Side-chain swaps in a nanobody against a stress responsive A/B barrel protein

A helical surface that mixes leucines and alanines with lysines and acidic residues poses a chemical problem: a binder must cover the nonpolar groups without cutting nearby charges off from water or a partner. Such a site is offered by the stress responsive A/B barrel domain containing protein of Nitzschia inconspicua, approached here with a nanobody. All structures and binding changes below are computational predictions, not observations.

Target sequence: MHVKHIVMFTIQDDAPEEKVEAMKQGLLSLPKLVDGFIGFELGVDLKLAAGQDHPAGKNRSIVWTAWFASVPDYERYNESKEHIALVNDLIKPIIVPGSRAAIQYECH

Starting nanobody: QVQLVESGGGLVQAGGSLRLSCAASGSISSAIPMGWYRQAPGKQRELVAAIVVGILTFYADSVKGRFTLSRDNAKNTVYLQMNSLKPEDTAVYYCNVLQSGDYWGQGTQVTVSS

Predicted complex (target, then binder):
Amino acid sequence: MHVKHIVMFTIQDDAPEEKVEAMKQGLLSLPKLVDGFIGFELGVDLKLAAGQDHPAGKNRSIVWTAWFASVPDYERYNESKEHIALVNDLIKPIIVPGSRAAIQYECH
Amino acid sequence: QVQLVESGGGLVQAGGSLRLSCAASGSISSAIPMGWYRQAPGKQRELVAAIVVGILTFYADSVKGRFTLSRDNAKNTVYLQMNSLKPEDTAVYYCNVLQSGDYWGQGTQVTVSS
Repeated sequence: MHVKHIVMFTIQDDAPEEKVEAMKQGLLSLPKLVDGFIGFELGVDLKLAAGQDHPAGKNRSIVWTAWFASVPDYERYNESKEHIALVNDLIKPIIVPGSRAAIQYECH
Repeated sequence: QVQLVESGGGLVQAGGSLRLSCAASGSISSAIPMGWYRQAPGKQRELVAAIVVGILTFYADSVKGRFTLSRDNAKNTVYLQMNSLKPEDTAVYYCNVLQSGDYWGQGTQVTVSS
């Protein structure tokens, strides 16, 4: 039994490339900074035309997926200093406000 | 492939200081997170300091306030300034990237005498 966390957000069109890369590398370092990861994945939207025209909202730019053995393990990650610092210093400055979409669910 | 070489270790009295260096063989983006690890005899290797994007630094509780991690991108080098050294800081110190890193160098020995 695992708990999976998926979060997506949109990178601002004018975000500096070096800051986007720093944000990606920061996310990829979290499994080494915070205990409890079973797995993780970082994905970048392919920008396929079909997904960008939806009237209810466009595709996000990027997805971060992480999974843990339990809800408490996810919560410890979510509240960790390392994760909070990355969110505040690397993610929030370069994403479109309001573009974050996230879910946590039980998987096998 | 990037090779990382540690240097700057040695024998020092308790309360003393050392500065470790980690030189990369190739150009490493300043965006790539780097860390210093240590391994004492009979113990598991542990992360003691990490630097993410130049300004985000994280330290193990046992070294917080005593060790300072910095990066010199022009020299392609990461430094660990170790102050107020204690005998329990005695270990082989290694640097590595914080992402995919099965690659460990020889390390540099730090010995703190009482």

Numbering runs sequentially along each chain and follows no antibody scheme. Each design is compared with the template, the best design up to that point.

When leucine 98 to lysine is introduced into the starting nanobody, predicted binding is weakened. Leu98, in CDR3, rests against the target's Ser29, Lys32 and Leu33. The variant cannot be placed reliably, though a positive charge beside target Lys32 is a plausible liability.

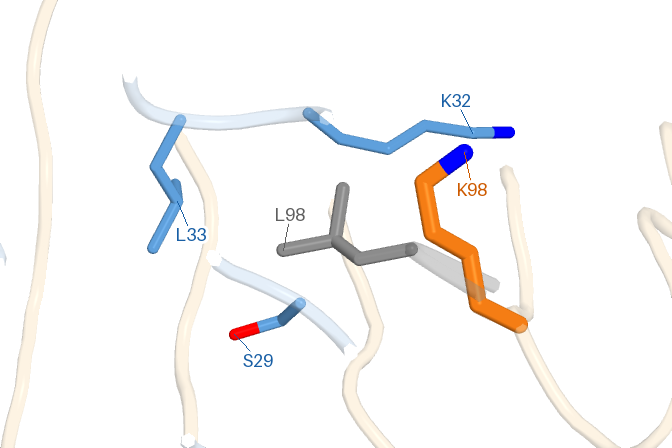
Leucine 98 to lysine, overlaid on the earlier pose, with the old side chain gray, the new one orange and target Ser29, Lys32 and Leu33 blue. Only one of the repeated predictions is pictured each time, with dashes for its possible hydrogen bonds; the text counts only contacts that most of the models share.

In simulations, the leucine 98 to arginine variant is predicted to bind less favorably than the template. Its position is also uncertain, and arginine would bring the same charge to the same target lysine.

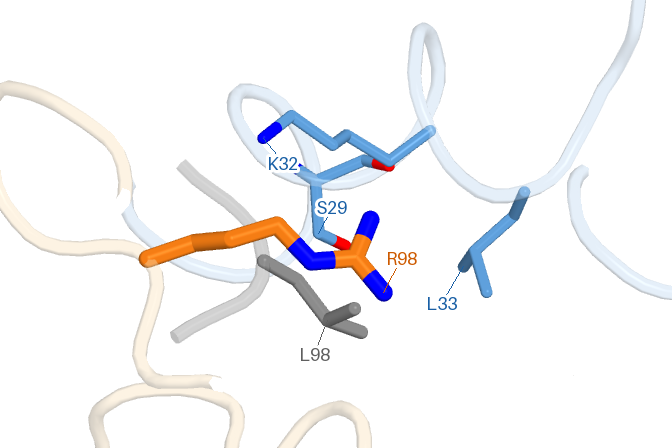
Leucine 98 to arginine, overlaid on the earlier pose, near target Ser29, Lys32 and Leu33.

Compared with the template, the binder carrying proline 33 to asparagine shows a predicted gain in affinity. The CDR1 proline lies against target Gln25 and Ser29 but cannot donate a hydrogen bond. Asparagine forms one with the backbone of Gln25, apparently outweighing a lost contact between binder Ala31 and target Ala22. This design becomes the template.

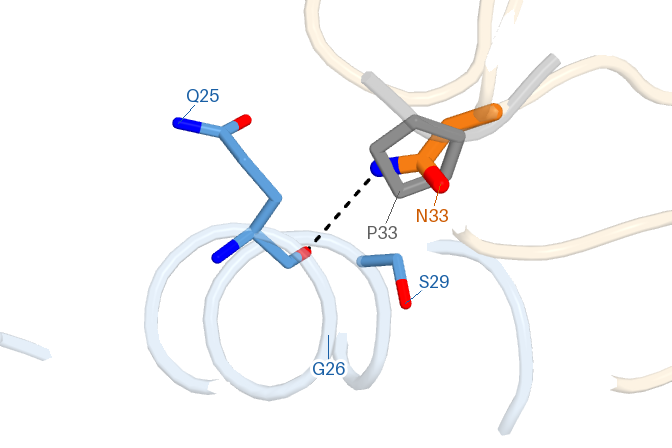
Proline 33 to asparagine beside target Gln25, Gly26 and Ser29.

Introducing valine 52 to histidine greatly weakens predicted binding. Val52, in CDR2, makes a nonpolar contact with target Leu33. The variant has no dependable placement; a larger, polar ring may simply not fit there.

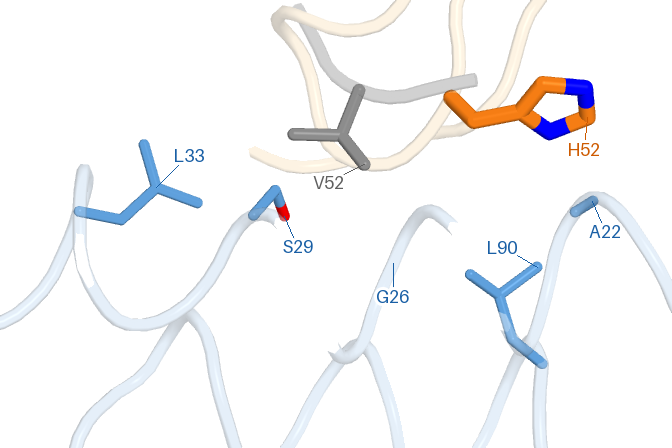
Valine 52 to histidine near target Ser29, Leu33 and Leu90.

A variant combining threonine 57 to isoleucine with phenylalanine 58 to lysine is predicted to bind less favorably than the template. In CDR2, Thr57 has no consistent contact with the target, whereas Phe58 covers its Leu33, Glu82 and Ala85. The model settles on no clear arrangement for the pair.

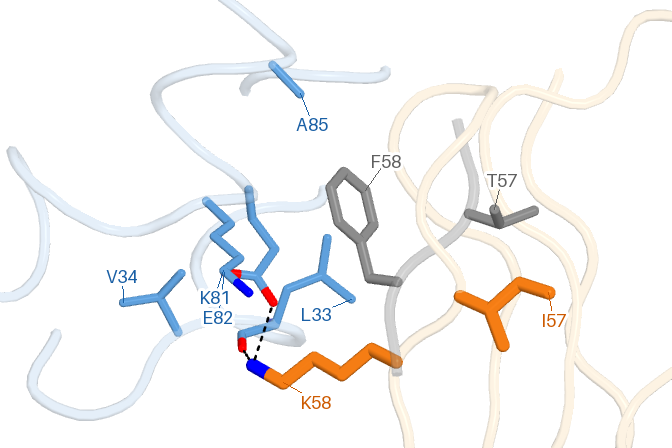
Threonine 57 to isoleucine and phenylalanine 58 to lysine near target Leu33, Glu82 and Ala85.

With phenylalanine 58 to lysine alone, the binder shows a large loss of predicted affinity. The placement is again unreliable, but this swap is evidently harmful by itself, probably because a flexible, charged chain replaces a broad nonpolar face.

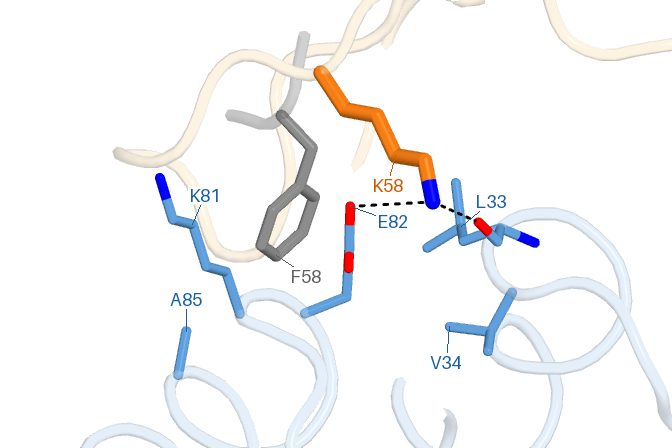
Phenylalanine 58 to lysine near target Leu33, Glu82 and Ala85.

When isoleucine 32 to leucine and leucine 98 to valine enter together, predicted binding is much weaker. In the template, binder Ile32 only grazes target Gln25, while Leu98 meets target Ser29 and Lys32. Valine may be too short to reach them, but the structure is uncertain and the swaps cannot be separated.

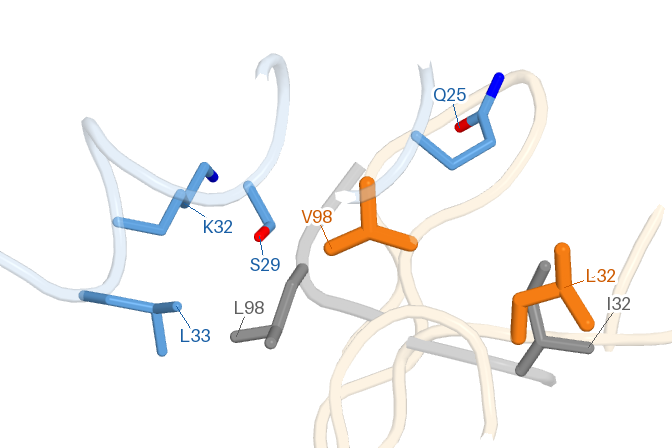
Isoleucine 32 to leucine and leucine 98 to valine, overlaid on the earlier pose, near target Gln25, Ser29 and Lys32.

In simulations, the variant pairing isoleucine 32 to leucine with asparagine 33 to threonine is predicted to bind more favorably. The new leucine has no lasting target contact. Threonine gives up the bond to the target's Gln25 backbone, and instead hydrogen bonds to Ser29 and nestles against it. Binder Tyr37 and Ile55 gain contacts with target Lys32 and Leu90, respectively, while binder Gln99 loses its hydrogen bond to Gln25. Neither swap can be credited alone, and both pass into the new template.

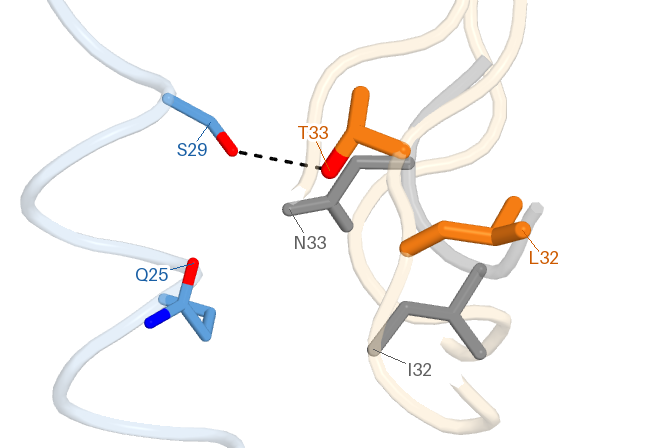
Isoleucine 32 to leucine and asparagine 33 to threonine beside target Gln25 and Ser29.

Relative to this template, phenylalanine 58 to lysine brings a large predicted loss of affinity. The lysine forms a salt bridge with target Glu82 and a hydrogen bond to the Leu33 backbone, but gives up the ring's contacts with Lys81 and Ala85. The nanobody shifts, and its Tyr37 leaves target Lys32. The new polar bonds seem a poor exchange for aromatic packing.

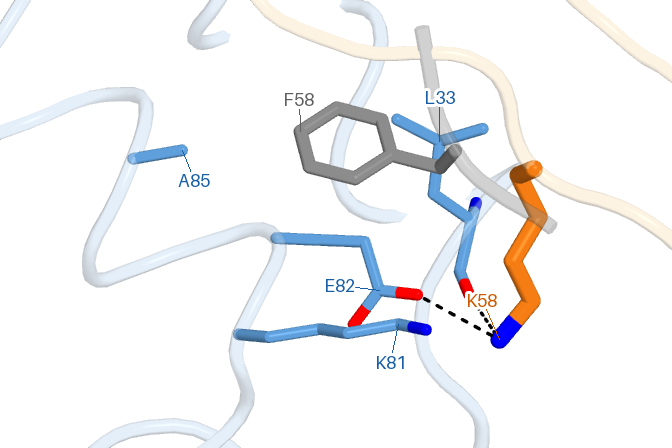
Phenylalanine 58 to lysine among target Leu33, Lys81, Glu82 and Ala85.

Introducing alanine 31 to tyrosine with threonine 33 to histidine weakens predicted binding sharply. Where the CDR1 alanine meets only target Gln25, tyrosine also spans Glu18, Glu21 and Ala22 and hydrogen bonds to the Glu18 backbone. Histidine, however, merely brushes the target and lacks threonine's bond to Ser29, and binder Leu98 also loses touch with that serine. These losses may outweigh the gains, though neither swap is tested alone.

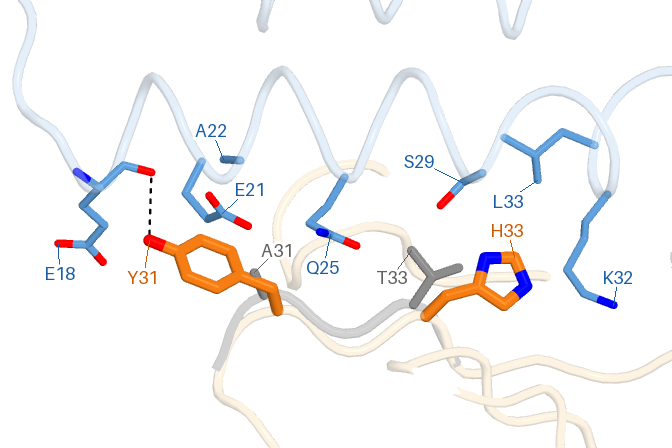
Alanine 31 to tyrosine and threonine 33 to histidine along target Glu18, Glu21, Ala22, Gln25 and Ser29.

The leucine 98 to phenylalanine variant is computed to bind about as favorably as the template. The ring keeps target Ser29 and Lys32 and reaches Leu28, and binder Asn96 gains a hydrogen bond to Lys32. Binder Thr33 and Tyr37 lose some packing, so the changes may cancel. The template keeps leucine.

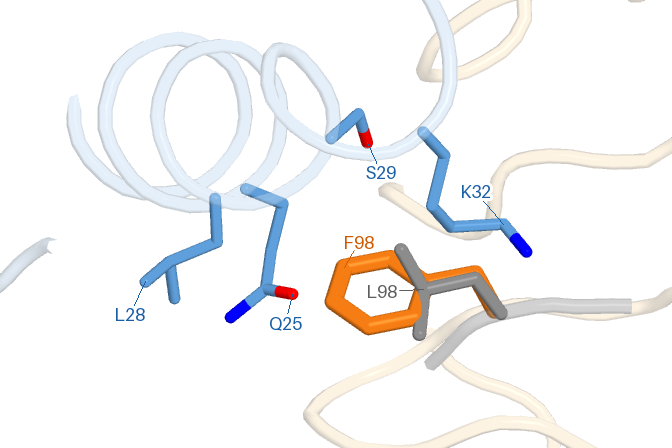
Leucine 98 to phenylalanine beside target Leu28, Ser29 and Lys32.

The binder carrying tyrosine 59 to phenylalanine and leucine 98 to isoleucine shows a loss of predicted affinity. Position 59, in CDR2, hydrogen bonds to target Lys81 through its backbone, and that bond survives. Isoleucine keeps target Lys32 but loses Ser29, and binder Tyr37 no longer lies against Lys32. Branching close to the backbone may suit position 98 poorly, although the missing tyrosine hydroxyl could also matter.

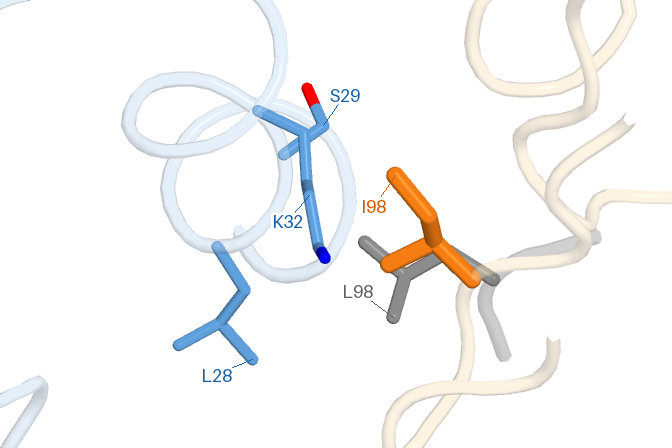
Leucine 98 to isoleucine near target Leu28, Ser29 and Lys32.

When threonine 33 to serine is introduced, predicted binding falls steeply. Serine retains the hydroxyl that could bond to target Ser29, yet the complex is no longer modelled with confidence. Threonine's methyl group may supply packing or hold that hydroxyl in position.

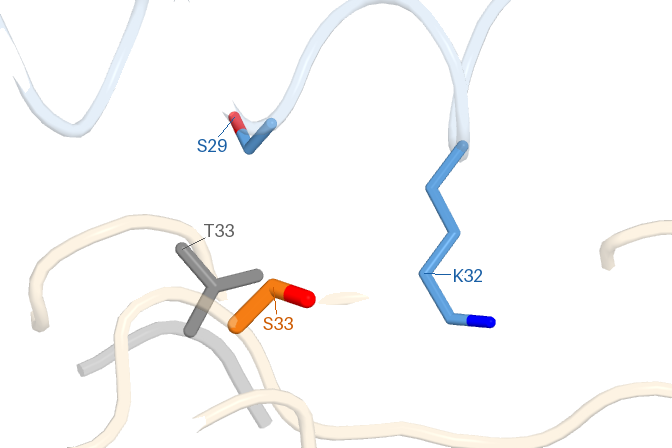
Threonine 33 to serine near target Ser29 and Lys32.

In simulations, the alanine 31 to isoleucine variant is predicted to bind more favorably than the template. The larger side chain extends the contact from target Gln25 to Glu21 and Ala22, probably covering the alanine and the nonpolar stems of its polar neighbors. This design becomes the template.

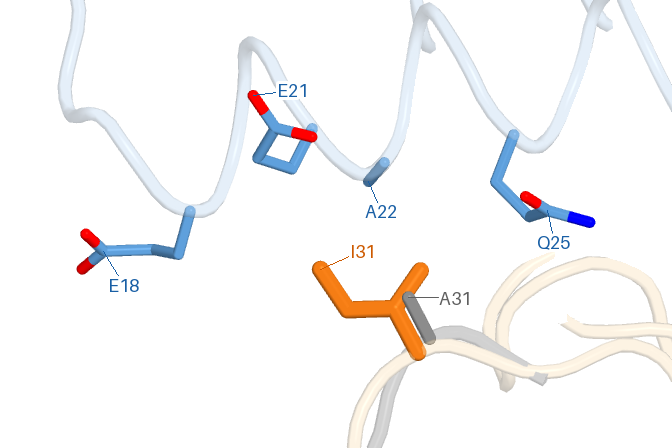
Alanine 31 to isoleucine beside target Glu21, Ala22 and Gln25.

With isoleucine 31 to alanine and glycine 101 to arginine, the binder shows reduced predicted affinity. Alanine surrenders target Glu21 and Ala22, while CDR3 position 101 has no persistent target contact as either residue. Undoing the previous swap could account for the loss.

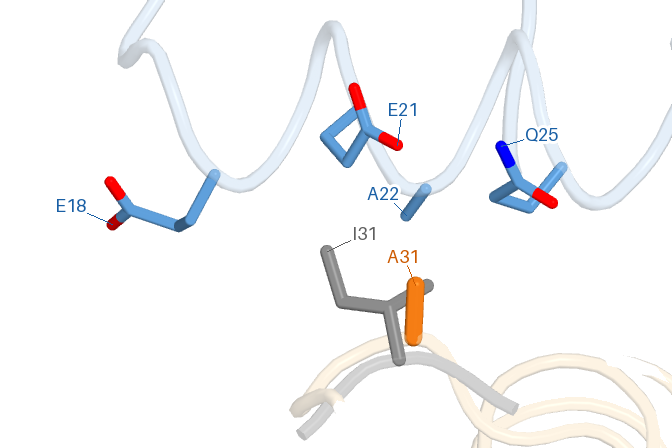
Isoleucine 31 to alanine near target Glu21, Ala22 and Gln25.

Introducing isoleucine 31 to aspartate with leucine 56 to phenylalanine greatly weakens predicted binding, and leaves no trustworthy structure. Aspartate would put a negative charge near target Glu21. Phenylalanine may crowd the spot where CDR2 Leu56 fits against target Ala85, Leu86, Asp89 and Leu90. Either or both could be responsible.

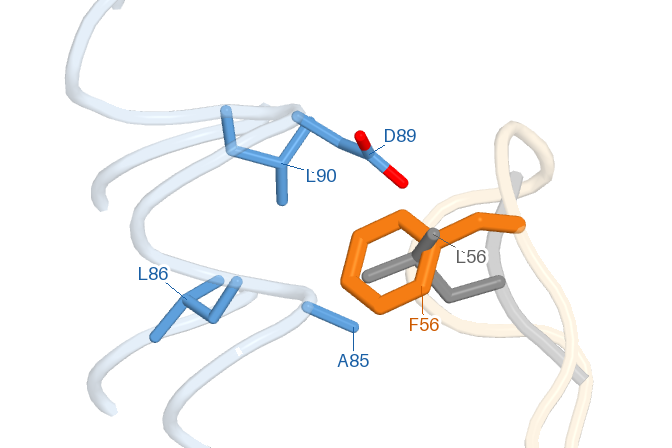
Leucine 56 to phenylalanine near target Ala85, Leu86, Asp89 and Leu90.

The valine 52 to tyrosine variant is predicted to bind far less favorably than the template. As with histidine, valine's contact with target Leu33 gives way to an uncertain placement, suggesting little room for a ring.

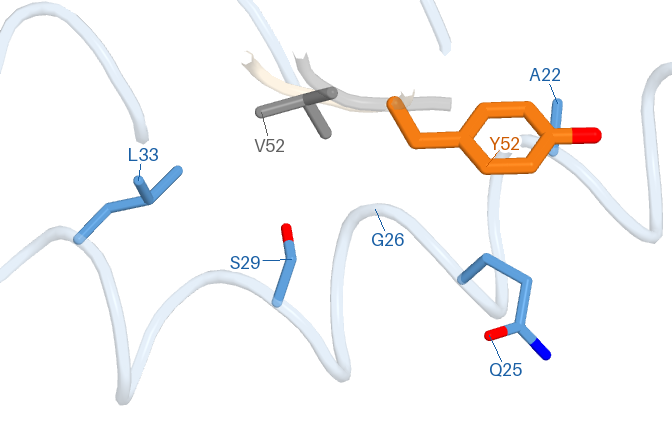
Valine 52 to tyrosine near target Gly26, Ser29 and Leu33.

Compared with the current template, the binder carrying phenylalanine 58 to lysine shows a large predicted loss of affinity. Lysine again pairs with target Glu82 and bonds to the Leu33 backbone while losing Ala85. The nanobody shifts, gaining backbone hydrogen bonds to target Gln25 but pulling its Ile31 off Glu21, Ala22 and Gln25.

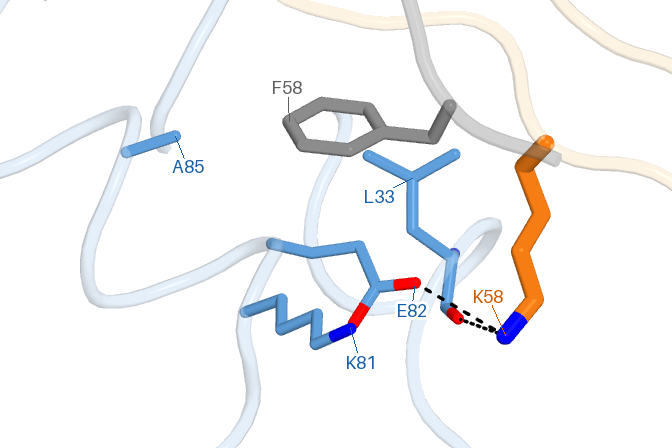
Phenylalanine 58 to lysine beside target Leu33, Glu82 and Ala85.

When glutamine 99 to tyrosine is introduced, predicted binding is weakened. The CDR3 glutamine only skims target Gln25, whereas tyrosine lies against Gln25 and Leu28. Binder Ile31 loses its target contacts, however, so the ring's gain appears to come at the expense of CDR1.

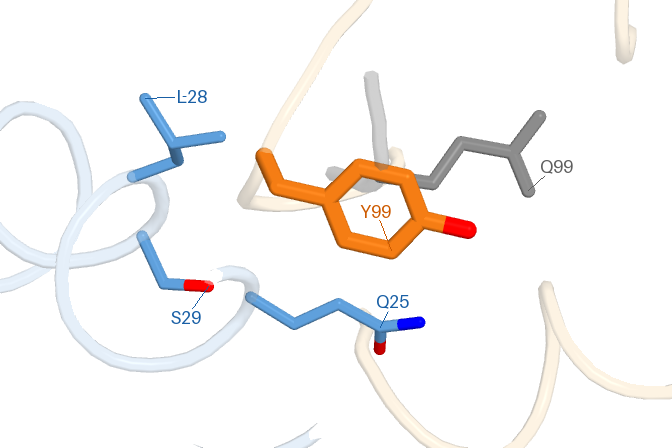
Glutamine 99 to tyrosine, with the old binder overlaid on the new pose, near target Gln25, Leu28 and Ser29.

The best design overall differs from the start by alanine 31 to isoleucine, isoleucine 32 to leucine and proline 33 to threonine. It is predicted to bind far more favorably than the starting nanobody, with moderate confidence in the modelled interface.

Final nanobody: QVQLVESGGGLVQAGGSLRLSCAASGSISSILTMGWYRQAPGKQRELVAAIVVGILTFYADSVKGRFTLSRDNAKNTVYLQMNSLKPEDTAVYYCNVLQSGDYWGQGTQVTVSS

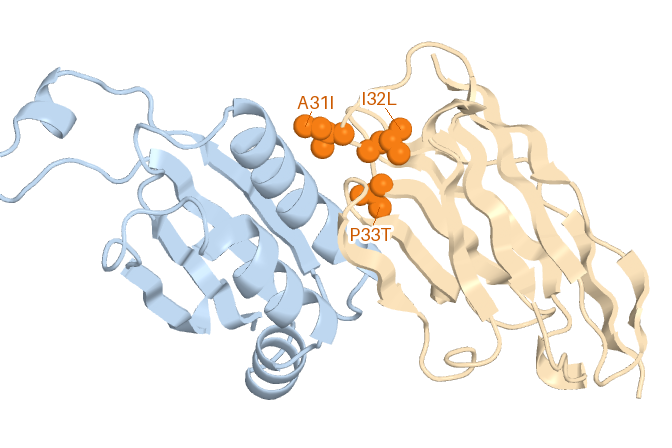
The final complex, with the target pale blue, the binder pale orange and the side chains that differ from the start as orange spheres.

Against this target, the predictions favor closely fitted, mostly nonpolar side chains. In CDR1, these are isoleucine at 31 over target Glu21, Ala22 and Gln25, and threonine at 33, offering both a hydroxyl and packing to target Ser29. In CDR2, compact Val52 and aromatic Phe58 meet target Leu33, while Ile55 and Leu56 meet the helix bearing target Leu90. Position 98 suits leucine or phenylalanine. The target's lysines find polar partners in the model: binder Tyr37 and Asp102 for Lys32, and the Tyr59 backbone and Asp61 for Lys81, although binder Lys64 places a like charge nearby.

The predictions disfavor positive charge at binder position 98, rings at 52, serine at 33 and lysine at 58, even when that lysine forms a salt bridge. They also caution against added bulk, such as tyrosine at 99, that gains a local contact while displacing one elsewhere.